An arginine on a strand of the target, flanked by valines and an isoleucine, puts a positive charge in a largely hydrophobic site. The target is the ribosome-associated translation inhibitor RaiA from Actinophytocola sp., and the binder is a nanobody, numbered sequentially along its chain. All structures and outcomes here are model predictions, untested by experiment.

Target sequence: MRTRPTITLPVPRIVVRGEFGVDVAELVTRKLAPVARHAHVPLLDMHVRLTRHENLAGGRPVIVEVTLDVNGRQVRAEADAHGARDALDRVVDRLVRQLDSPPDPRRRRAGGRR

Starting nanobody, the first working design: QVQLQESGGGLVQAGGSLRLSCAASGRTISDLVVGWYRQAPGKERELVATINTSGYAHYADSVRGRFTIARDNAKNTVYLQMNSLNPEDTAVYYCNAYPQIVRDDGDDDYWGQGTQVTVSS

Folding the sequences together gives this model.
Amino acid sequence: MRTRPTITLPVPRIVVRGEFGVDVAELVTRKLAPVARHAHVPLLDMHVRLTRHENLAGGRPVIVEVTLDVNGRQVRAEADAHGARDALDRVVDRLVRQLDSPPDPRRRRAGGRR
Amino acid sequence: QVQLQESGGGLVQAGGSLRLSCAASGRTISDLVVGWYRQAPGKERELVATINTSGYAHYADSVRGRFTIARDNAKNTVYLQMNSLNPEDTAVYYCNAYPQIVRDDGDDDYWGQGTQVTVSS
């Protein structure tokens, strides 16, 4: 182990509900790419859910949820916004915060995937 | 239903190379994420590499720099070039494919039957 491992973003699995007028796979991949810079262990999997609700008065019609498998530990964030780009930006901020913060040892998962 | 057929496995000396192929029938692979997984006896199946529809590839740390995944949509085939093989690479290698985007509940993944790779010391 003579060099730092390069951490890359897994190819996301994406579930979409509602219509988005863009290439969702390209958008998700591009927006989430910076998350890898904050990982110090392998990222094993990534699931993304994008939902657009129609005509929510006073609401934010786009909800994004991301779940990362961070070397066997799940890290999850979600956010809502008026558009997919903004919602993804908010989710990225929340994921980065969790990746940069030391986890509480009592909350650290052990074999949580089943 | 998509059918995936792996080929190119076999016995190879340490330091050698193999090229695995995953040929698809029943559907084009141009809109599928395709991956290679491997399973050694007594171990869980693990990701080796994936390639998305745009050609973005992701590799497990243990193979990065030694393995290369590539797609050839004209031949409806994905390849795994494996260089600098060592005995720890010995496993059954499986091809996997799935749509990167699904609506509502997701479809199941498609899997091949596997091809044995054995690296002798």

What happens when Val102Trp and Asp109Trp are made together in the nanobody's CDR3 loop? Val102 makes backbone hydrogen bonds with the target's Ile14 and Val16 and rests on Val15, while Asp109 forms a salt bridge with its Arg13. The variant ranks lower and cannot be placed reliably. Added bulk or the lost charge could be responsible.

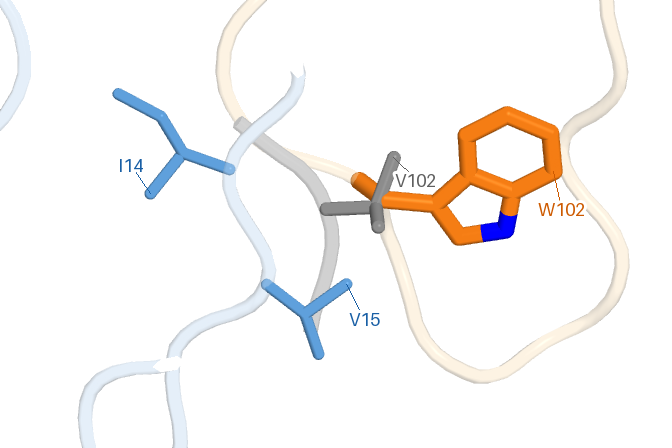
Val102Trp is overlaid on the earlier pose near Ile14 and Val15, with the old side chain gray, the new one orange and target residues blue. Here and below, any dashes link polar atoms that lie close in one sampled model; the discussion ignores those that don't recur across predictions.

How does Arg103Trp fare? This CDR3 arginine forms a salt bridge with the target's Glu19 and a hydrogen bond to the Gly18 backbone. The variant is a poorer predicted binder, with an uncertain pose. Tryptophan cannot pair with a charge, which may matter in this starting arrangement.

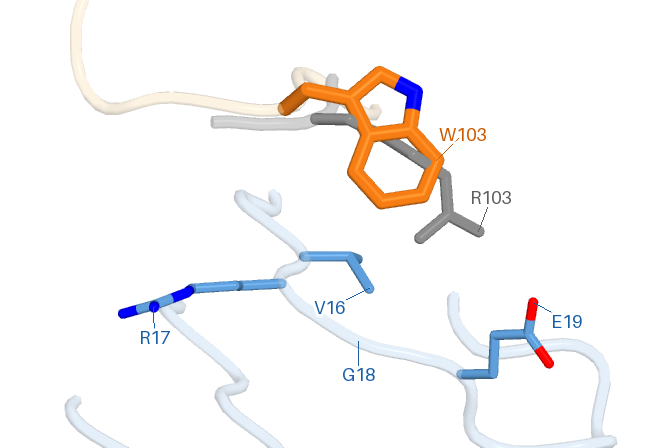
Arg103Trp is shown with target residues Val16 through Glu19.

What does Tyr98Val do? Tyr98, in CDR3, lies against the target's Arg13. The edit is predicted to be harmful, and no dependable pose emerges. Valine may give up the ring's contact without permitting another in its place.

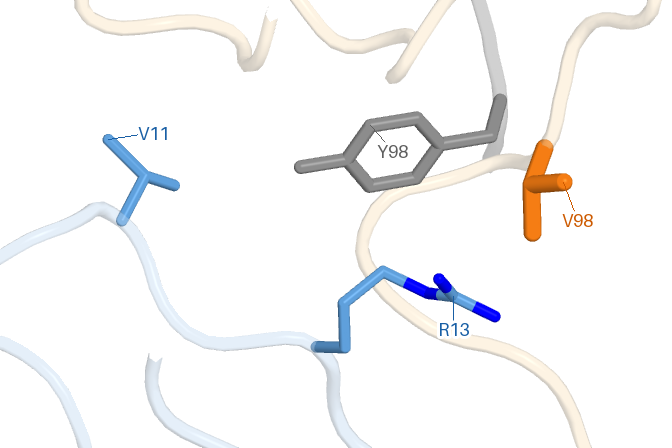
Tyr98Val appears beside the target's Val11 and Arg13.

And Val102Pro? The binder's valine pairs its backbone with the target's Ile14 and Val16. This variant scores below the working design, its placement unresolved. Proline has no amide hydrogen to donate, so it probably disrupts the strand pairing.

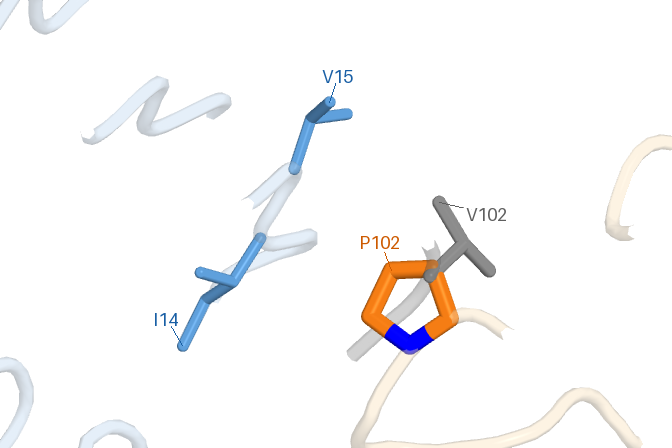
Val102Pro is laid over the earlier pose by the target's Ile14 and Val15.

What comes of combining Ile101Met with Arg103Gly? Ile101, in CDR3, nestles among the target's Ile14, Val16, Val24 and Ala25, and Arg103 reaches Gly18 and Glu19. The variant is expected to be a weaker binder and has no clear pose. Both edits add flexibility and one removes a salt bridge, but their effects cannot be separated.

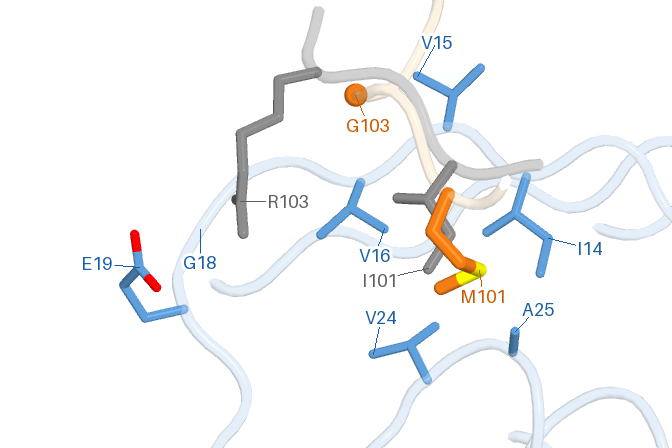
Ile101Met and Arg103Gly are overlaid on the earlier pose near the target's Ile14, Val16, Glu19 and Ala25.

Where does Gln100Leu leave the design? This CDR3 glutamine hydrogen-bonds to the backbone of the target's Pro12 and pairs its own backbone with Ile14. The variant ranks lower, without a trustworthy pose. Leucine is similar in size but nonpolar, suggesting that the glutamine's amide matters.

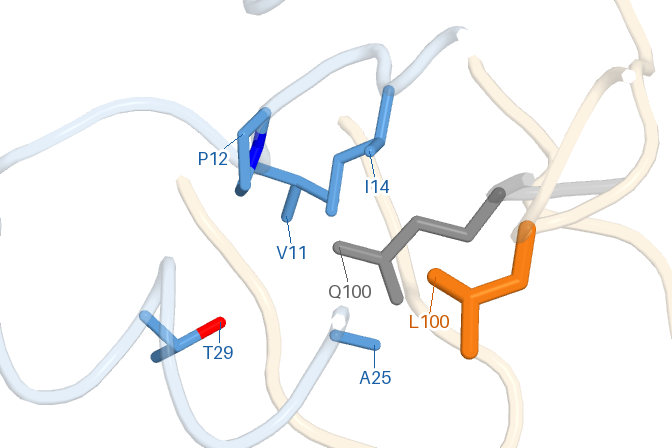
Gln100Leu is shown near the target's Val11, Pro12 and Ile14.

How do Thr50Trp and Arg103Asn do together? Thr50, in CDR2, only grazes the target's Val11, while Arg103 holds Gly18 and Glu19. The pair is predicted to be harmful and leaves the docking uncertain. Tryptophan may crowd the interface, or the short, neutral asparagine may fail to replace arginine.

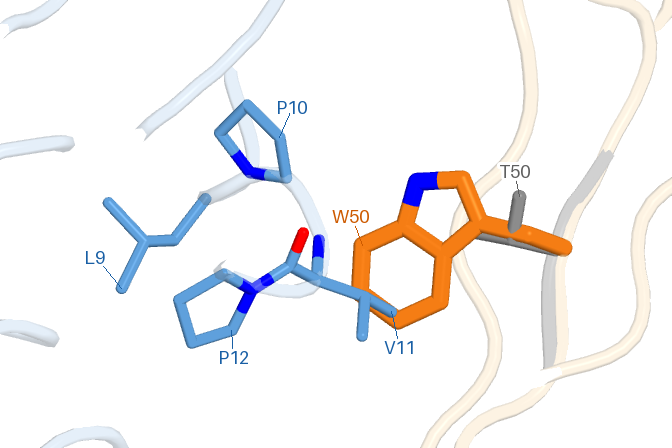
Thr50Trp is overlaid on the earlier pose beside target residues Leu9 through Pro12.

What if Tyr56Phe accompanies Gln100Leu? Tyr56, in CDR2, touches the target's Val11 and hydrogen-bonds to the Leu9 backbone, and Gln100 bonds to Pro12 and Ile14. The variant is a poorer predicted binder with no settled placement. Gln100Leu ranks lower alone too, so this says little about the tyrosine's hydroxyl.

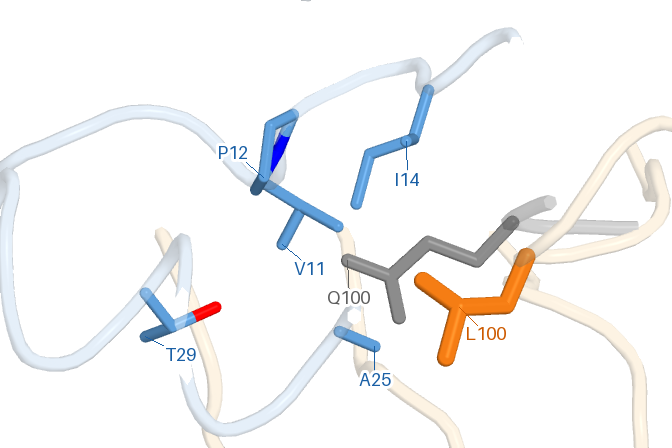
Gln100Leu is laid over the earlier pose near the target's Val11, Pro12 and Ile14.

What is the effect of Asp109Lys? The binder's aspartate forms a salt bridge with the target's Arg13. The variant scores below the working design, and its pose is in doubt. Lysine likely turns attraction into repulsion.

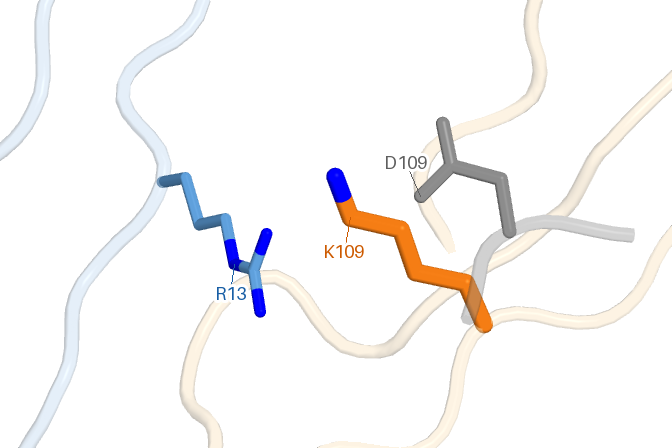
Asp109Lys is shown with the target's Arg13.

How about Tyr98Gly? The edit removes the binder's ring that rests on the target's Arg13. The variant is expected to be a much stronger binder and becomes the working design. Gly98 hardly meets Arg13, and the nanobody shifts: its Val33 moves from the target's Val11 to Arg13, its framework Leu47 gains Leu44 and Asp45, and its Tyr56 leaves Leu9 and Val11. Glycine may provide room or backbone freedom that neither tyrosine nor valine allows.

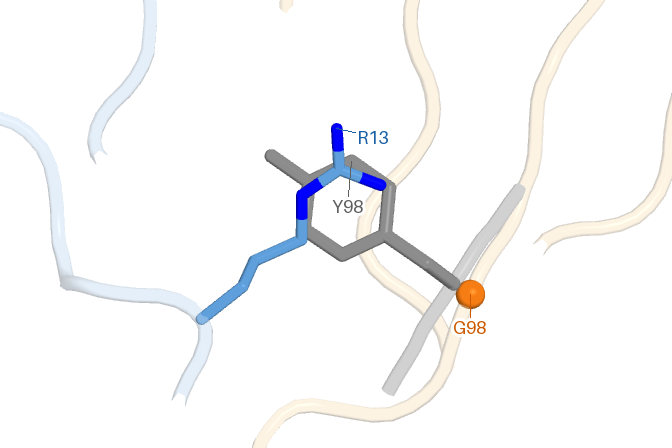
Tyr98Gly is shown by the target's Arg13, with the old binder laid onto the new pose.

What follows from Tyr56Phe with Ile101Pro? In the shifted pose, the binder's Tyr56 only brushes the target's Thr8, and Ile101 lightly touches Ile14, Val16 and Ala25. The variant ranks far lower and cannot be docked with confidence. Proline may distort the backbone that pairs with the target, though neither edit is isolated.

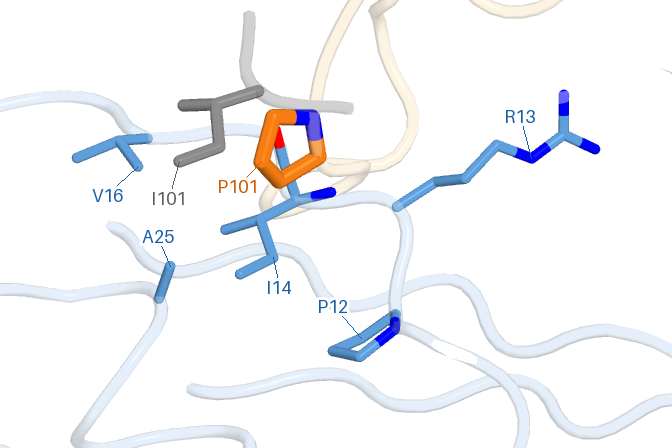
Ile101Pro is overlaid on the earlier pose near the target's Ile14, Val16 and Ala25.

What does His58Phe change? This CDR2 histidine hydrogen-bonds to the target's Thr8 and sits against Pro10 and Leu44. The variant is a far poorer predicted binder. Phe58 contacts Leu9 and Pro10, and the pose shifts: the binder's Val33 and Tyr56 return to Val11, and its Leu47 loses Leu44 and Asp45. Histidine's smaller, polar ring may help hold the newer arrangement.

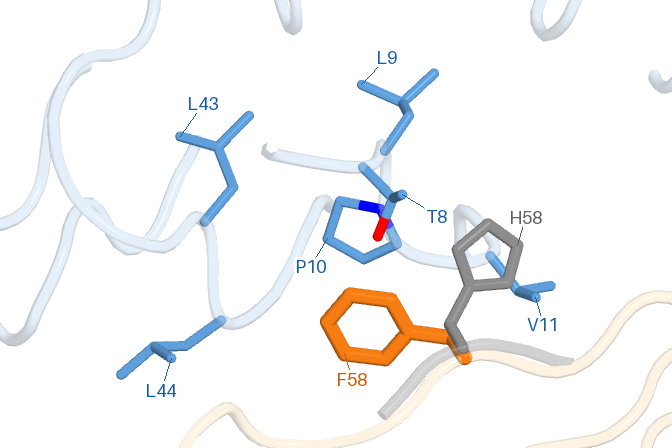
His58Phe is shown near the target's Thr8, Pro10 and Leu44, with the old binder laid onto the new pose.

How does Tyr56His compare? The binder's tyrosine makes only a glancing contact with the target's Thr8. The variant scores above the working design and replaces it. His56 has no consistent partner, but the binder's Thr50 now meets the target's Asp45. The benefit may be indirect, as the histidine's own contacts do not explain it.

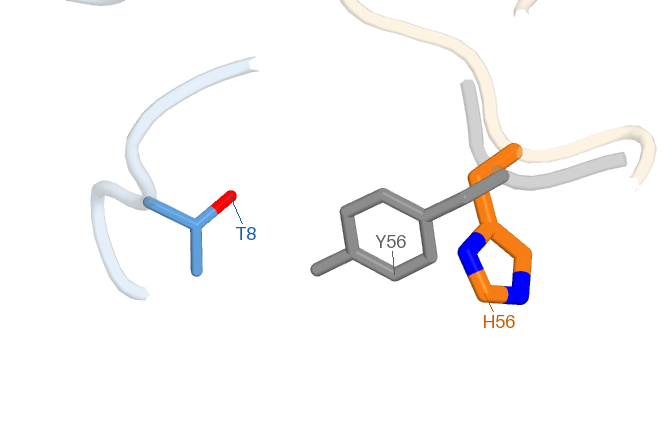
Tyr56His appears with the target's Thr8.

What about Thr50Val? The binder's Thr50 now hydrogen-bonds to the backbone of the target's Leu44 and leans on Asp45. The edit is predicted to be very harmful. Val50 makes no lasting contact, and the binder's Leu47, His58 and Asp104 lose the target's Asp69, Leu44 and Gly18 respectively, while Asn52 gains Val11 and His58 bonds to Leu9. Valine is shaped like threonine but lacks its hydroxyl, which probably anchors this side of the interface.

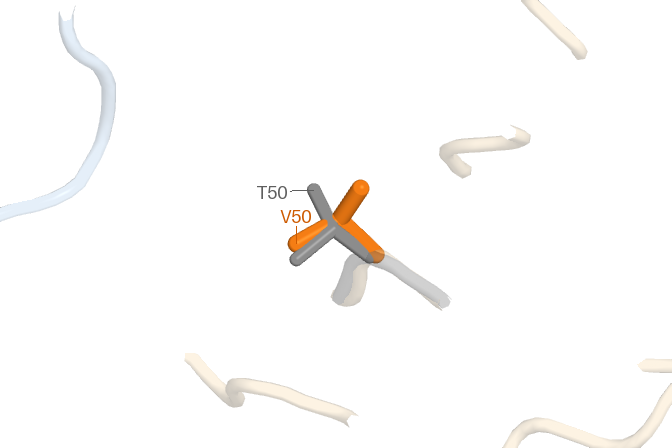
Thr50Val is shown with the old binder laid onto the new pose and no target residue close enough to draw.

What do Arg103Tyr and Asp108Tyr do as a pair? Both sit in CDR3, where Arg103 now just skims the target's Val16, and Asp108 is on the fringe of Arg13, Val15 and Arg49. The variant ranks higher and becomes the working design. Tyr103 lies on Val16, while Tyr108 covers Arg13, Val15 and His47, hydrogen-bonding to His47 and, through its backbone, to Arg13. The binder's Ile101 also settles onto Ile14 and Val16. The rings probably cover the strands better, and Arg103 no longer has a salt bridge to lose, but neither edit can be credited alone.

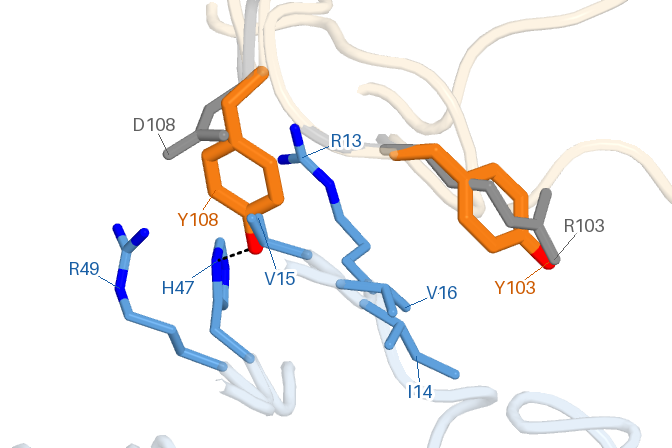
Asp108Tyr and Arg103Tyr are shown with the target's Arg13, Val15, Val16 and His47.

What happens with Gln100Tyr? The binder's glutamine touches the target's Val11 and hydrogen-bonds to the backbones of Pro12 and Ile14. The variant is expected to be a much weaker binder, with no reliable pose. Like leucine, tyrosine lacks the side-chain amide, and its ring may also be too large here.

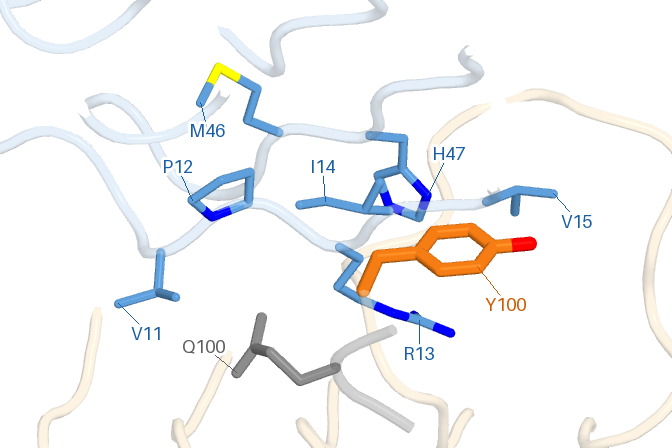
Gln100Tyr is overlaid on the earlier pose near the target's Val11, Pro12 and Ile14.

Which design comes out best? It carries Tyr56His, Tyr98Gly, Arg103Tyr and Asp108Tyr, ranks far above the start, and has a confidently predicted interface.

Its sequence: QVQLQESGGGLVQAGGSLRLSCAASGRTISDLVVGWYRQAPGKERELVATINTSGHAHYADSVRGRFTIARDNAKNTVYLQMNSLNPEDTAVYYCNAGPQIVYDDGDYDYWGQGTQVTVSS

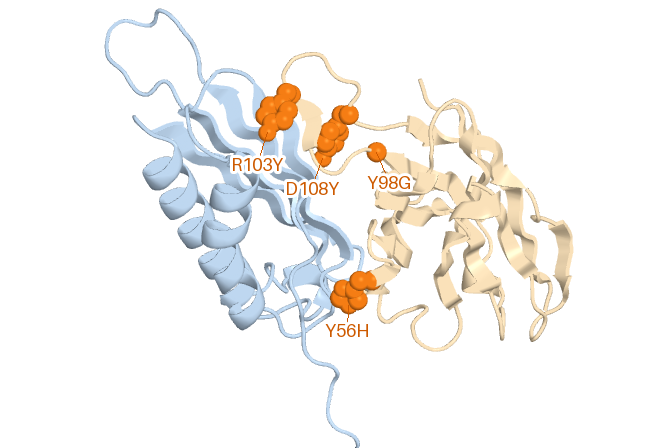
The final complex shows the target in pale blue, the binder in pale orange and the changed side chains as orange spheres.

What does this target want from a binder? The predictions favor a CDR3 that pairs with the target's Ile14 and Val16 through the backbone of binder residues 100, 102 and 104. Glutamine suits position 100, bonding to the target's Pro12, and the isoleucine at 101 supplies hydrophobic contact. In the final pose, tyrosines at 103 and 108 are favored together, covering the target's Arg13, Val15, Val16 and His47. Glycine at 98 appears to let the binder's Val33 reach Arg13, and histidine is preferred to tyrosine at 56.

A second patch, around the target's Leu44 and Asp45, favors threonine's hydroxyl at binder position 50 and histidine at 58. The framework's Leu47 and Ala60 add packing there, and its Asp61 bonds to the target's Asn71. The predictions disfavor proline in the paired stretch of CDR3, a positive charge at 109 facing Arg13 in the starting pose, and nonpolar or aromatic replacements that remove the hydrogen-bonding groups at 50, 58 or 100.